Mutating a minibinder against a Zygosaccharomyces protein

The target was a Zygosaccharomyces protein annotated as containing a ribosomal protein/NADH dehydrogenase domain, and the sequence used may be just one domain of it. The site spanned helices near the start and middle of the chain, a neighboring strand and the C-terminal tail.

Target sequence: MPSIPKQLNFLNRISFNTPKAHIRLDPSRYSGLKLVFQYENHNGQMGARKFWNQYLPTMKFYNPDLQMDVIRIRNSNLKDDTTPCYLQALDKEGKVIDTLQMKNKHSDTIMDEFNQLFQREQIPEDQLIQLKRN

Starting binder, 82 residues: MDIEELERKADILERFASSSRVPISALIGAFHDLARAFIDLLTSSYGRPGSSRSRAYNRAFRRFRRLVRAVARRREREQRRR

Here is the predicted structure of the unmutated complex.
């Protein structure tokens, strides 16, 4: 069982210590995000998987009504470099607003491009949730 | 981990958060268990957008966020009493 300080560190990584994802997407414009990428860590797909693990939990935490769907595709032939690797934002009618290609990009680059492409606001520091450690 | 198990963990945390008899360490542990369950579920494919399964997940996550705020407030009160 992890210690209390380790438990608090894990919780704060979701709520407080992932600043690029401390964002609010306009709920009148966006209904969801769709991520599609390969299951296997080949063909430039790793950045998408790391984005999913590093940033998506924090974004869901601060955008609870935003539907987030992750679709992973198994690739039995790793020399096949055609598996999709993208993120789409959907409007309230379910139409794709825009597509962000994630292939061959570091997770931090994907998050930066997300923040440039989609309308979002920074969450003010006094609205962030931090579990104080002592 | 499935949605039903996630809801059971949320029930435990909500009960702990509303009780002054529960030590803060138990509250943090229950919260950590629920947060791990949410991460596990978020990192798995759980169905089409708008499905009943997808909607159940989103309801559970809204509940999770409310409980996180309650835990943070109780932790802050505990620190002020030291």
């Amino acid at each position: 069982m992890p210690s209390i300080p380790k438990q608090l560190n894990f919780l704060n990584r979701i709520s407080f210590n992932t600043p690029k994802a401390h964002i609010r997407l306009d709920p009148s414009r966006y209904s969801g995000l769709k991520l599609v990428f390969q299951y296997e860590n080949h063909n430039g797909q790793m950045g998408a998987r790391k984005f999913w693990n590093q940033y998506l939990p924090t974004m869901k935490f601060y955008n609870p009504d935003l539907q987030m769907d992750v679709i992973r595709i198994r690739n039995s032939n790793l020399k096949d470099d055609t598996t999709p690797c993208y993120l789409q934002a959907l409007d309230k009618e379910g139409k794709v607003i825009d597509t962000l290609q994630m292939k061959n990009k570091h997770s931090d680059t994907i998050m930066d491009e997300f923040n440039q492409l989609f309308q979002r606001e920074q969450i003010p520091e006094d609205q962030l949730i931090q579990l104080k450690r002592n | 981990m499935d949605i039903e198990e996630l809801e059971r963990k949320a029930d435990i945390l909500e009960r702990f958060a509303s009780s002054s008899r529960v030590p803060i360490s138990a509250l943090i542990g229950a919260f950590h268990d629920l947060a791990r369950a949410f991460i596990d579920l978020l990192t798995s494919s759980y169905g089409r957008p708008g499905s009943s399964r997808s909607r159940a997940y989103n309801r559970a996550f809204r509940r999770f966020r409310r409980l996180v705020r309650a835990v943070a407030r109780r932790r802050e009160r505990e620190q002020r009493r030291r």

The binder engaged the site through its second and third helices and the loop between them. All structures and outcomes here were computed, and none was measured in an assay. Each trial was compared with the working design, meaning the best so far, which was initially the starting binder.

Trial 1 set I28V and Y46A against the working design: predicted weaker. Binder I28 had rested against target I4, Q7 and L8, while binder Y46 hydrogen-bonded to target Q67. Valine shortens a greasy contact and alanine cannot make that side-chain bond, so either could have mattered. The variant could not be placed reliably on the target.

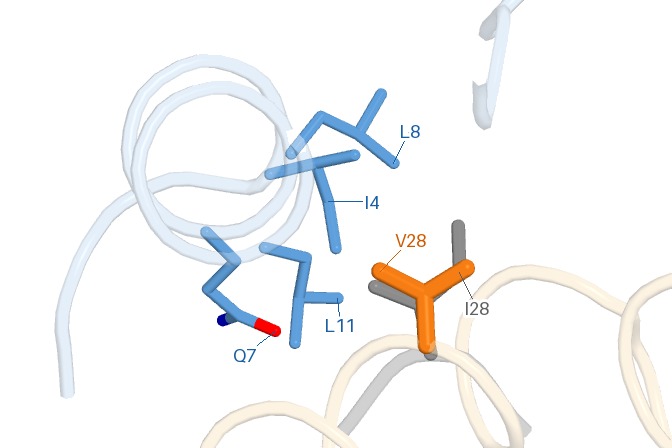
I28V beside target I4, Q7, L8 and L11, with the old side chain gray, the new one orange and target residues blue. In every panel, a dashed line is a polar contact in that particular model; some don't hold up in repeat predictions, and the text doesn't count them.

Trial 2 made I28S and F64L, and the computed call was worse. Serine put a small polar group where isoleucine had met target I4 and L8, and leucine removed the binder ring that lay against target F61. Both plausibly cost hydrophobic contact, though no dependable complex emerged to show it.

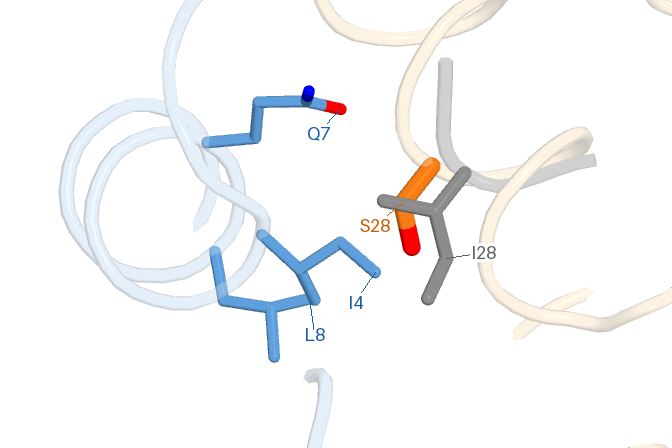
I28S with target I4, Q7 and L8.

In trial 3, swapping in F64S and R65M left a weaker predicted binder. Both binder residues had touched target F61. Methionine removed a positive charge near target R24, which might seem helpful, but any benefit was hidden in a variant that also lost an aromatic ring. Its position on the target was uncertain.

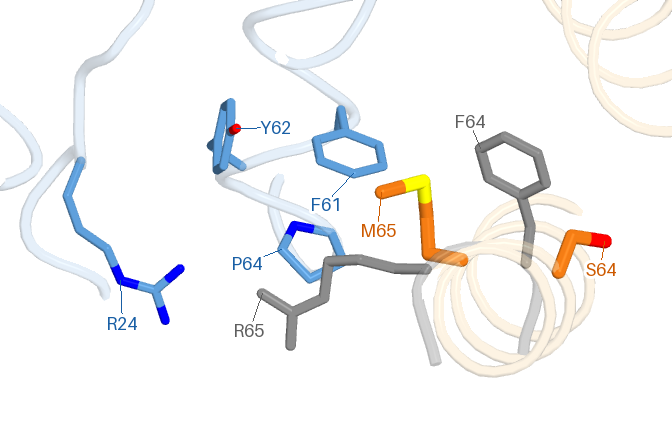
R65M and F64S, laid onto the earlier design's pose, with target R24, F61, Y62 and P64.

Trial 4 compared I28P, G29A, L42K and F61W with the working design: weaker in the model, with no convincing binding mode. Proline tends to disrupt a helix, and lysine brought a charge to where binder L42 had met target P57. Tryptophan also enlarged a binder residue already against target K60, F61 and P64. There were too many suspects to single one out.

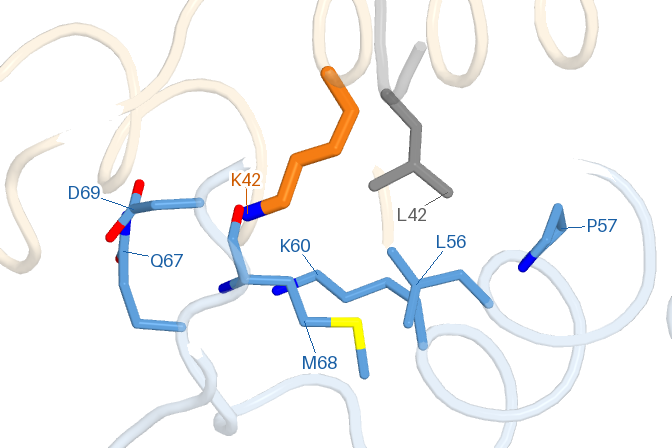
L42K, laid onto the earlier design's pose, with target L56, P57, K60, Q67, M68 and D69.

For S54L and R82Y in trial 5, the predicted call was worse. Binder S54 had hydrogen-bonded to target Q67, which a leucine side chain cannot do, whereas binder R82 had no lasting contact. That made S54L the likelier cause, but the modelled complex was too uncertain to confirm it.

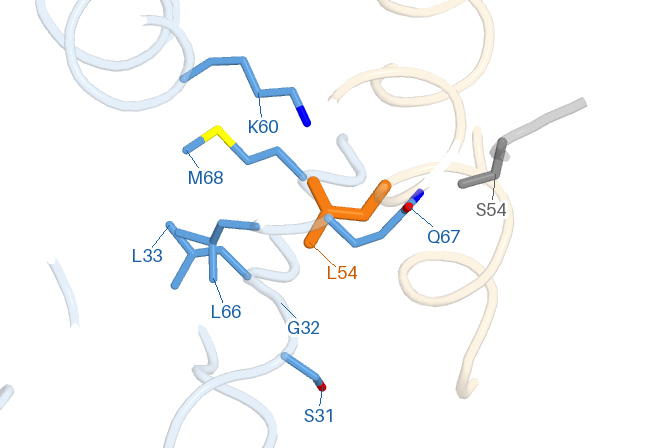
S54L, laid onto the earlier design's pose, with target S31, G32, L33, K60, L66, Q67 and M68.

Introducing F31D and I39L in trial 6 was predicted to weaken binding, and no trustworthy arrangement was found. Binder F31 had sat against target L11 and L131, a nonpolar setting where aspartate would be costly to bury. Leucine was a much milder replacement for binder I39, which had touched target I14 and P57.

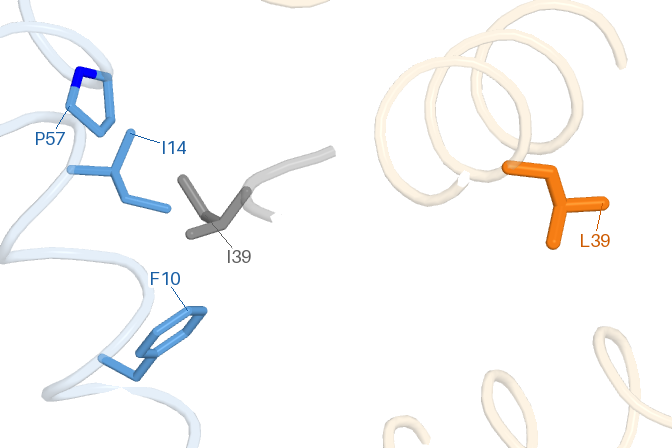
I39L, laid onto the earlier design's pose, with target F10, I14 and P57.

Trial 7 tested G47E and R65D against the working design: computed to be weaker. Aspartate might have attracted target R24, but it lacked the long arm that binder R65 laid over target F61 and P64. Glutamate replaced a flexible loop glycine near the acidic target D69, possibly adding repulsion. With the docking unresolved, both explanations remained guesses.

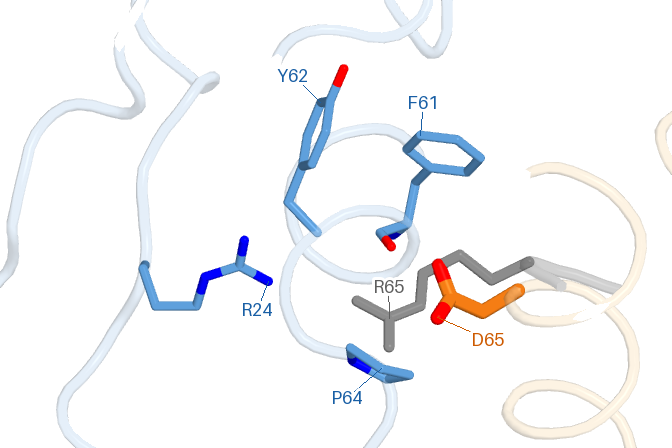
R65D with target R24, F61, Y62 and P64.

Trial 8 combined G29A, I39L, N58L and R69H, and the modelled call was worse. Leucine could not keep the hydrogen bonds from binder N58 to target K60 and Q67, and histidine shortened the residue that had reached target I129. The variant found no clear seat on the target, leaving the share of each mutation unknown.

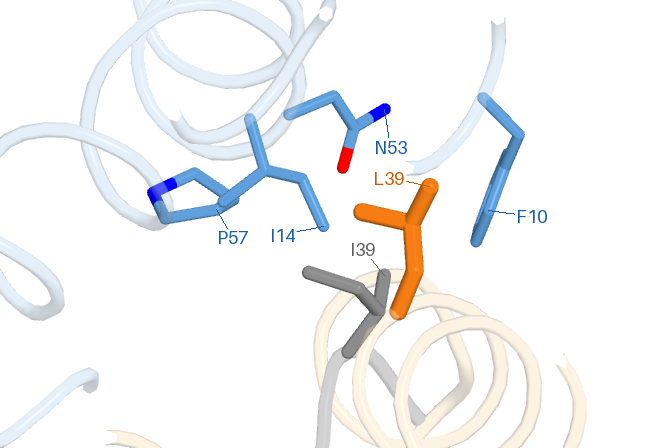
I39L with target F10, I14, N53 and P57.

Swapping in N58D and F64G in trial 9 gave a weaker expected binder, again without a reliable placement. Aspartate could in principle pair with target K60, but it loses asparagine's hydrogen-bond donor. Glycine erased the ring beside target F61 and may have loosened the helix. The starting binder remained the working design.

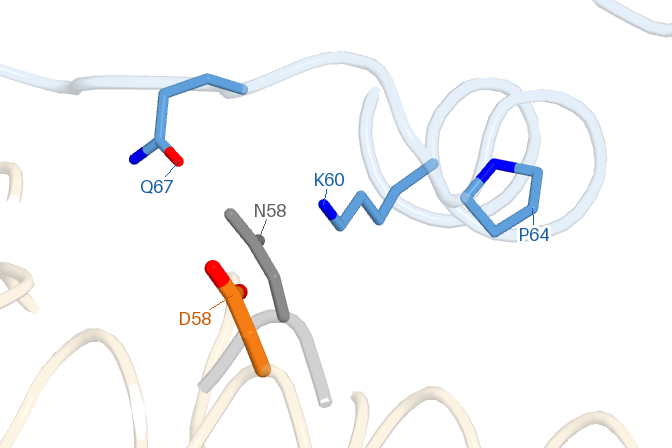
N58D with target K60, P64 and Q67.

Trial 10 set R36K and R82H against the working design: predicted roughly equivalent. Lysine leaned on target F10 as arginine had, suggesting that either long aliphatic stem could serve. Binder position 82 still made no persistent contact. Neither mutation was kept.

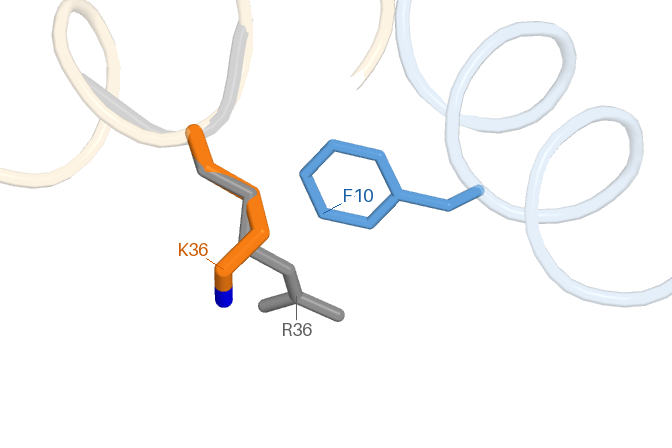
R36K with target F10.

Trial 11 made H32Y and V68M, and the predicted call was far better. Tyrosine kept histidine's contacts with target P2, Q7 and F10 and extended to target M1. Methionine kept valine's contacts with target F61 and I129 and reached target L11. Elsewhere, binder I24 and I28 met target R133, and binder Y46 gained a hydrogen bond to target K60. The longer side chains probably covered the nonpolar surface more fully, although their effects were not separated. This became the working design.

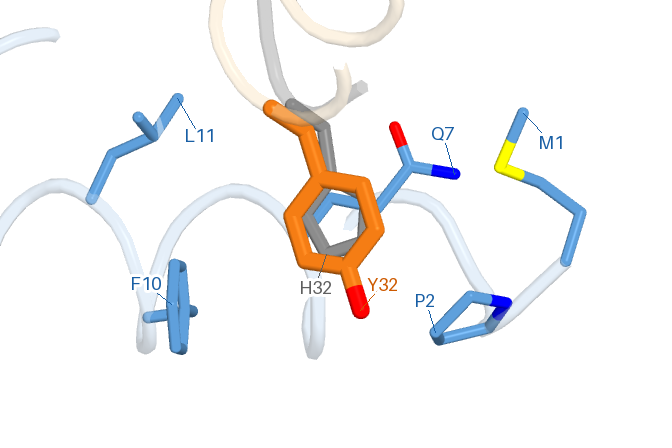
H32Y with target M1, P2, Q7, F10 and L11.

In trial 12, swapping in I28M, G29Y, T43I and M68W left a weaker predicted binder. Binder W68 reached target I14 and S15 but lost I129, and binder M28 only grazed the helix that isoleucine had rested on. Binder Y29 picked up target M1 and binder I43 stayed on target W52, while binder S25 left target I4. The added bulk seemed to rearrange the fit without tightening it.

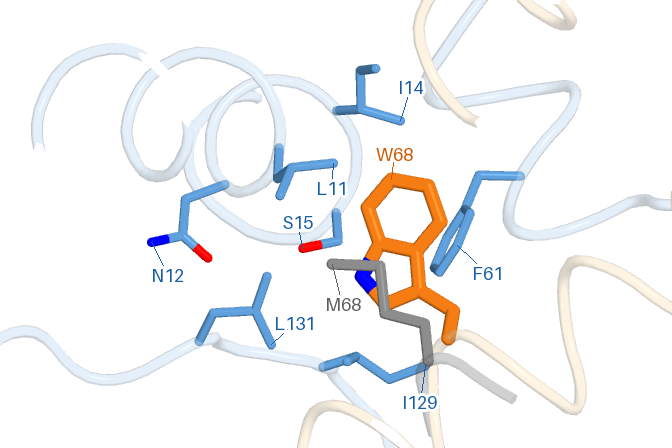
M68W with target L11, N12, I14, S15, F61, I129 and L131.

Trial 13 compared Y46L and R75Y with the working design: far weaker by prediction. Binder Y46 had hydrogen-bonded to target K60 and the backbone of target M68, whereas leucine merely brushed the strand. Binder Y75 lay against target L8, L131, K132 and R133, but gave up arginine's hydrogen bonds to the tail backbone. Binder I28 also lost target I4 and Q7. The new packing apparently could not repay these losses.

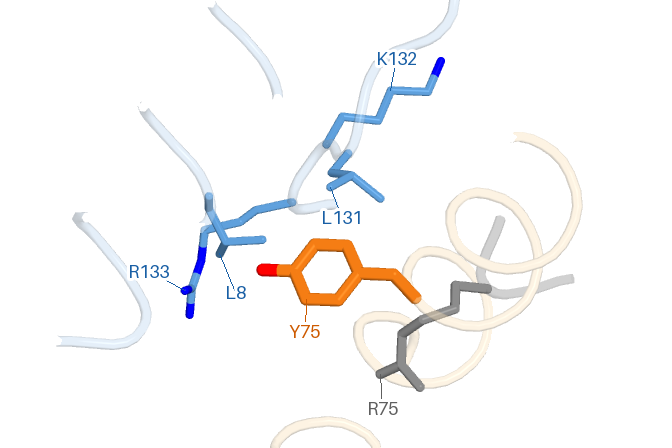
R75Y, with the old binder laid onto the new pose, beside target L8, L131, K132 and R133.

For T43F, F61M, E78W and Q79N in trial 14, the computed call was better. Threonine had touched target W52, and phenylalanine spread across W52, N53 and P57. Binder M61 kept target F61 and P64 while releasing K60, against which binder Y46 now packed. Binder N79 retained a hydrogen bond to the backbone of target N134, and binder W78 had no stable contact. Broader coverage around target W52 was a plausible but unproven contributor. All four mutations entered the working design.

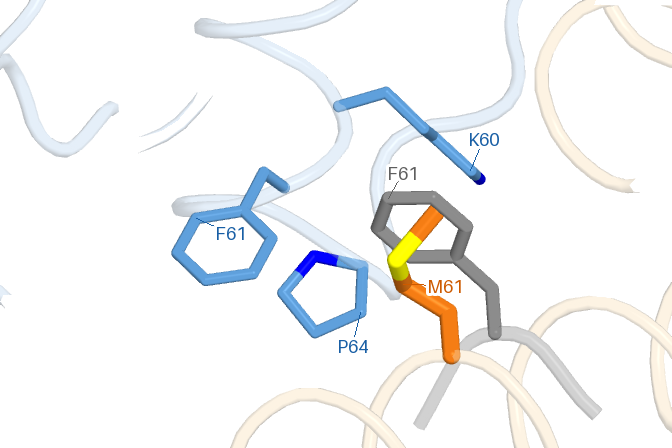
F61M with target K60, F61 and P64.

Swapping in Y32V, A35R, F43W and R65Y in trial 15 left a far weaker predicted binder, with no credible complex. Valine removed the ring that spanned target M1, P2, Q7 and F10, and arginine may have crowded the spot where binder A35 met target F10. Tyrosine displaced binder R65, which by then hydrogen-bonded to the backbone of target F61 and Y62. The effect of the larger ring at binder position 43 could not be separated from these.

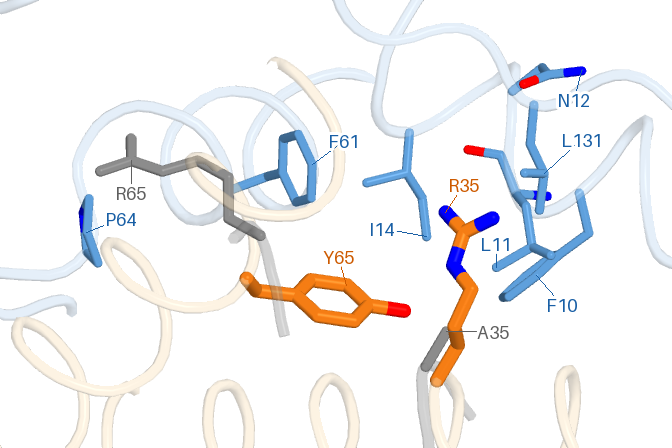
R65Y and A35R, laid onto the earlier design's pose, with target F10, L11, N12, I14, F61, P64 and L131.

Trial 16 set G29R, F43V, Y46F and S54R against the working design: modelled as far weaker. Binder F46, lacking only tyrosine's hydroxyl, lost its hold on the target, and binder G47 and P49 came away from target Q67. Binder V43 retained only target W52. Binder R54 formed a salt bridge with target D69 and binder R29 touched target M1, yet these did not compensate. The pattern suggested that the hydroxyl helped anchor the loop.

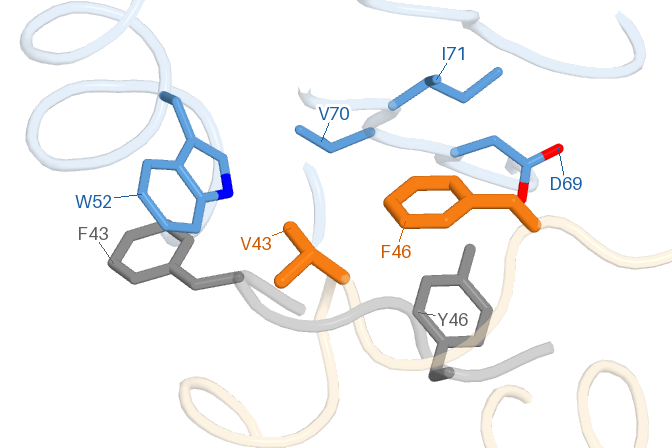
Y46F and F43V, with the old binder laid onto the new pose, beside target W52, D69, V70 and I71.

Trial 17 made I39L, F43L, P49A and A72D, and the predicted call was little difference. Binder L39 traded target I14 for F10, binder L43 kept only target W52, and binder A49 lost target D69. Binder D72 gained a hydrogen bond to the backbone of target Q130, while other hydrogen bonds came and went. Gains may have offset losses. The result suggested that I39L alone did not explain trials 6 and 8, and that phenylalanine was not indispensable at binder position 43. These mutations were not kept.

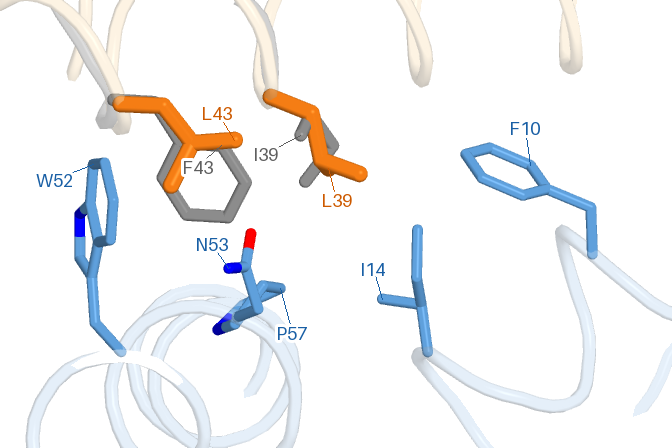
F43L and I39L with target F10, I14, W52, N53 and P57.

The best design was therefore that of trial 14, carrying H32Y, T43F, F61M, V68M, E78W and Q79N. It was predicted to bind far better than the start, with a confidently modelled interface.

Final sequence: MDIEELERKADILERFASSSRVPISALIGAFYDLARAFIDLLFSSYGRPGSSRSRAYNRAMRRFRRLMRAVARRRERWNRRR

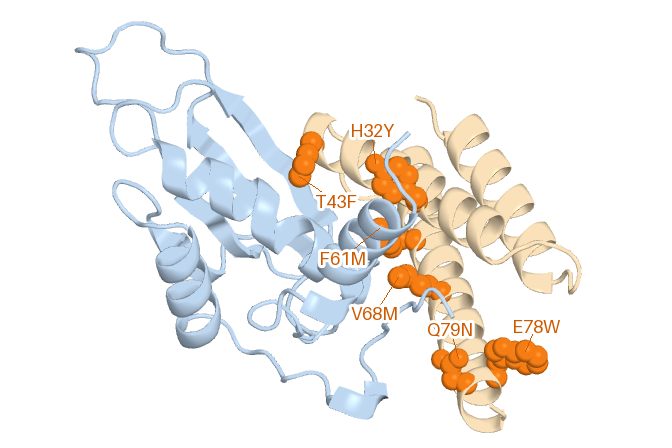
The final complex, with the target pale blue, the binder pale orange and side chains that differ from the start as orange spheres.

The predictions favored broad hydrophobic coverage held by polar anchors, though mutations always came in groups, so each preference is an inference. On the binder's second helix, they favored I28 against target I4 and L8, F31 against target L11 and L131, and Y32 across target M1, P2, Q7 and F10. Binder positions 39, 42 and 43 suited nonpolar side chains around target W52 and P57. On the third helix, they favored M61 and F64 against target F61, and a flexible M68 reaching target L11 and I129.

The favored polar anchors were binder Y46 and N58 at target K60, and binder R65 and R75 at the target's backbone. Binder position 36 accepted lysine or arginine, and position 82 appeared to matter little. The predictions argued against removing those anchors, shrinking binder positions 28, 32 or 64, placing charge at 31, 35 or 42, and enlarging 68 to tryptophan.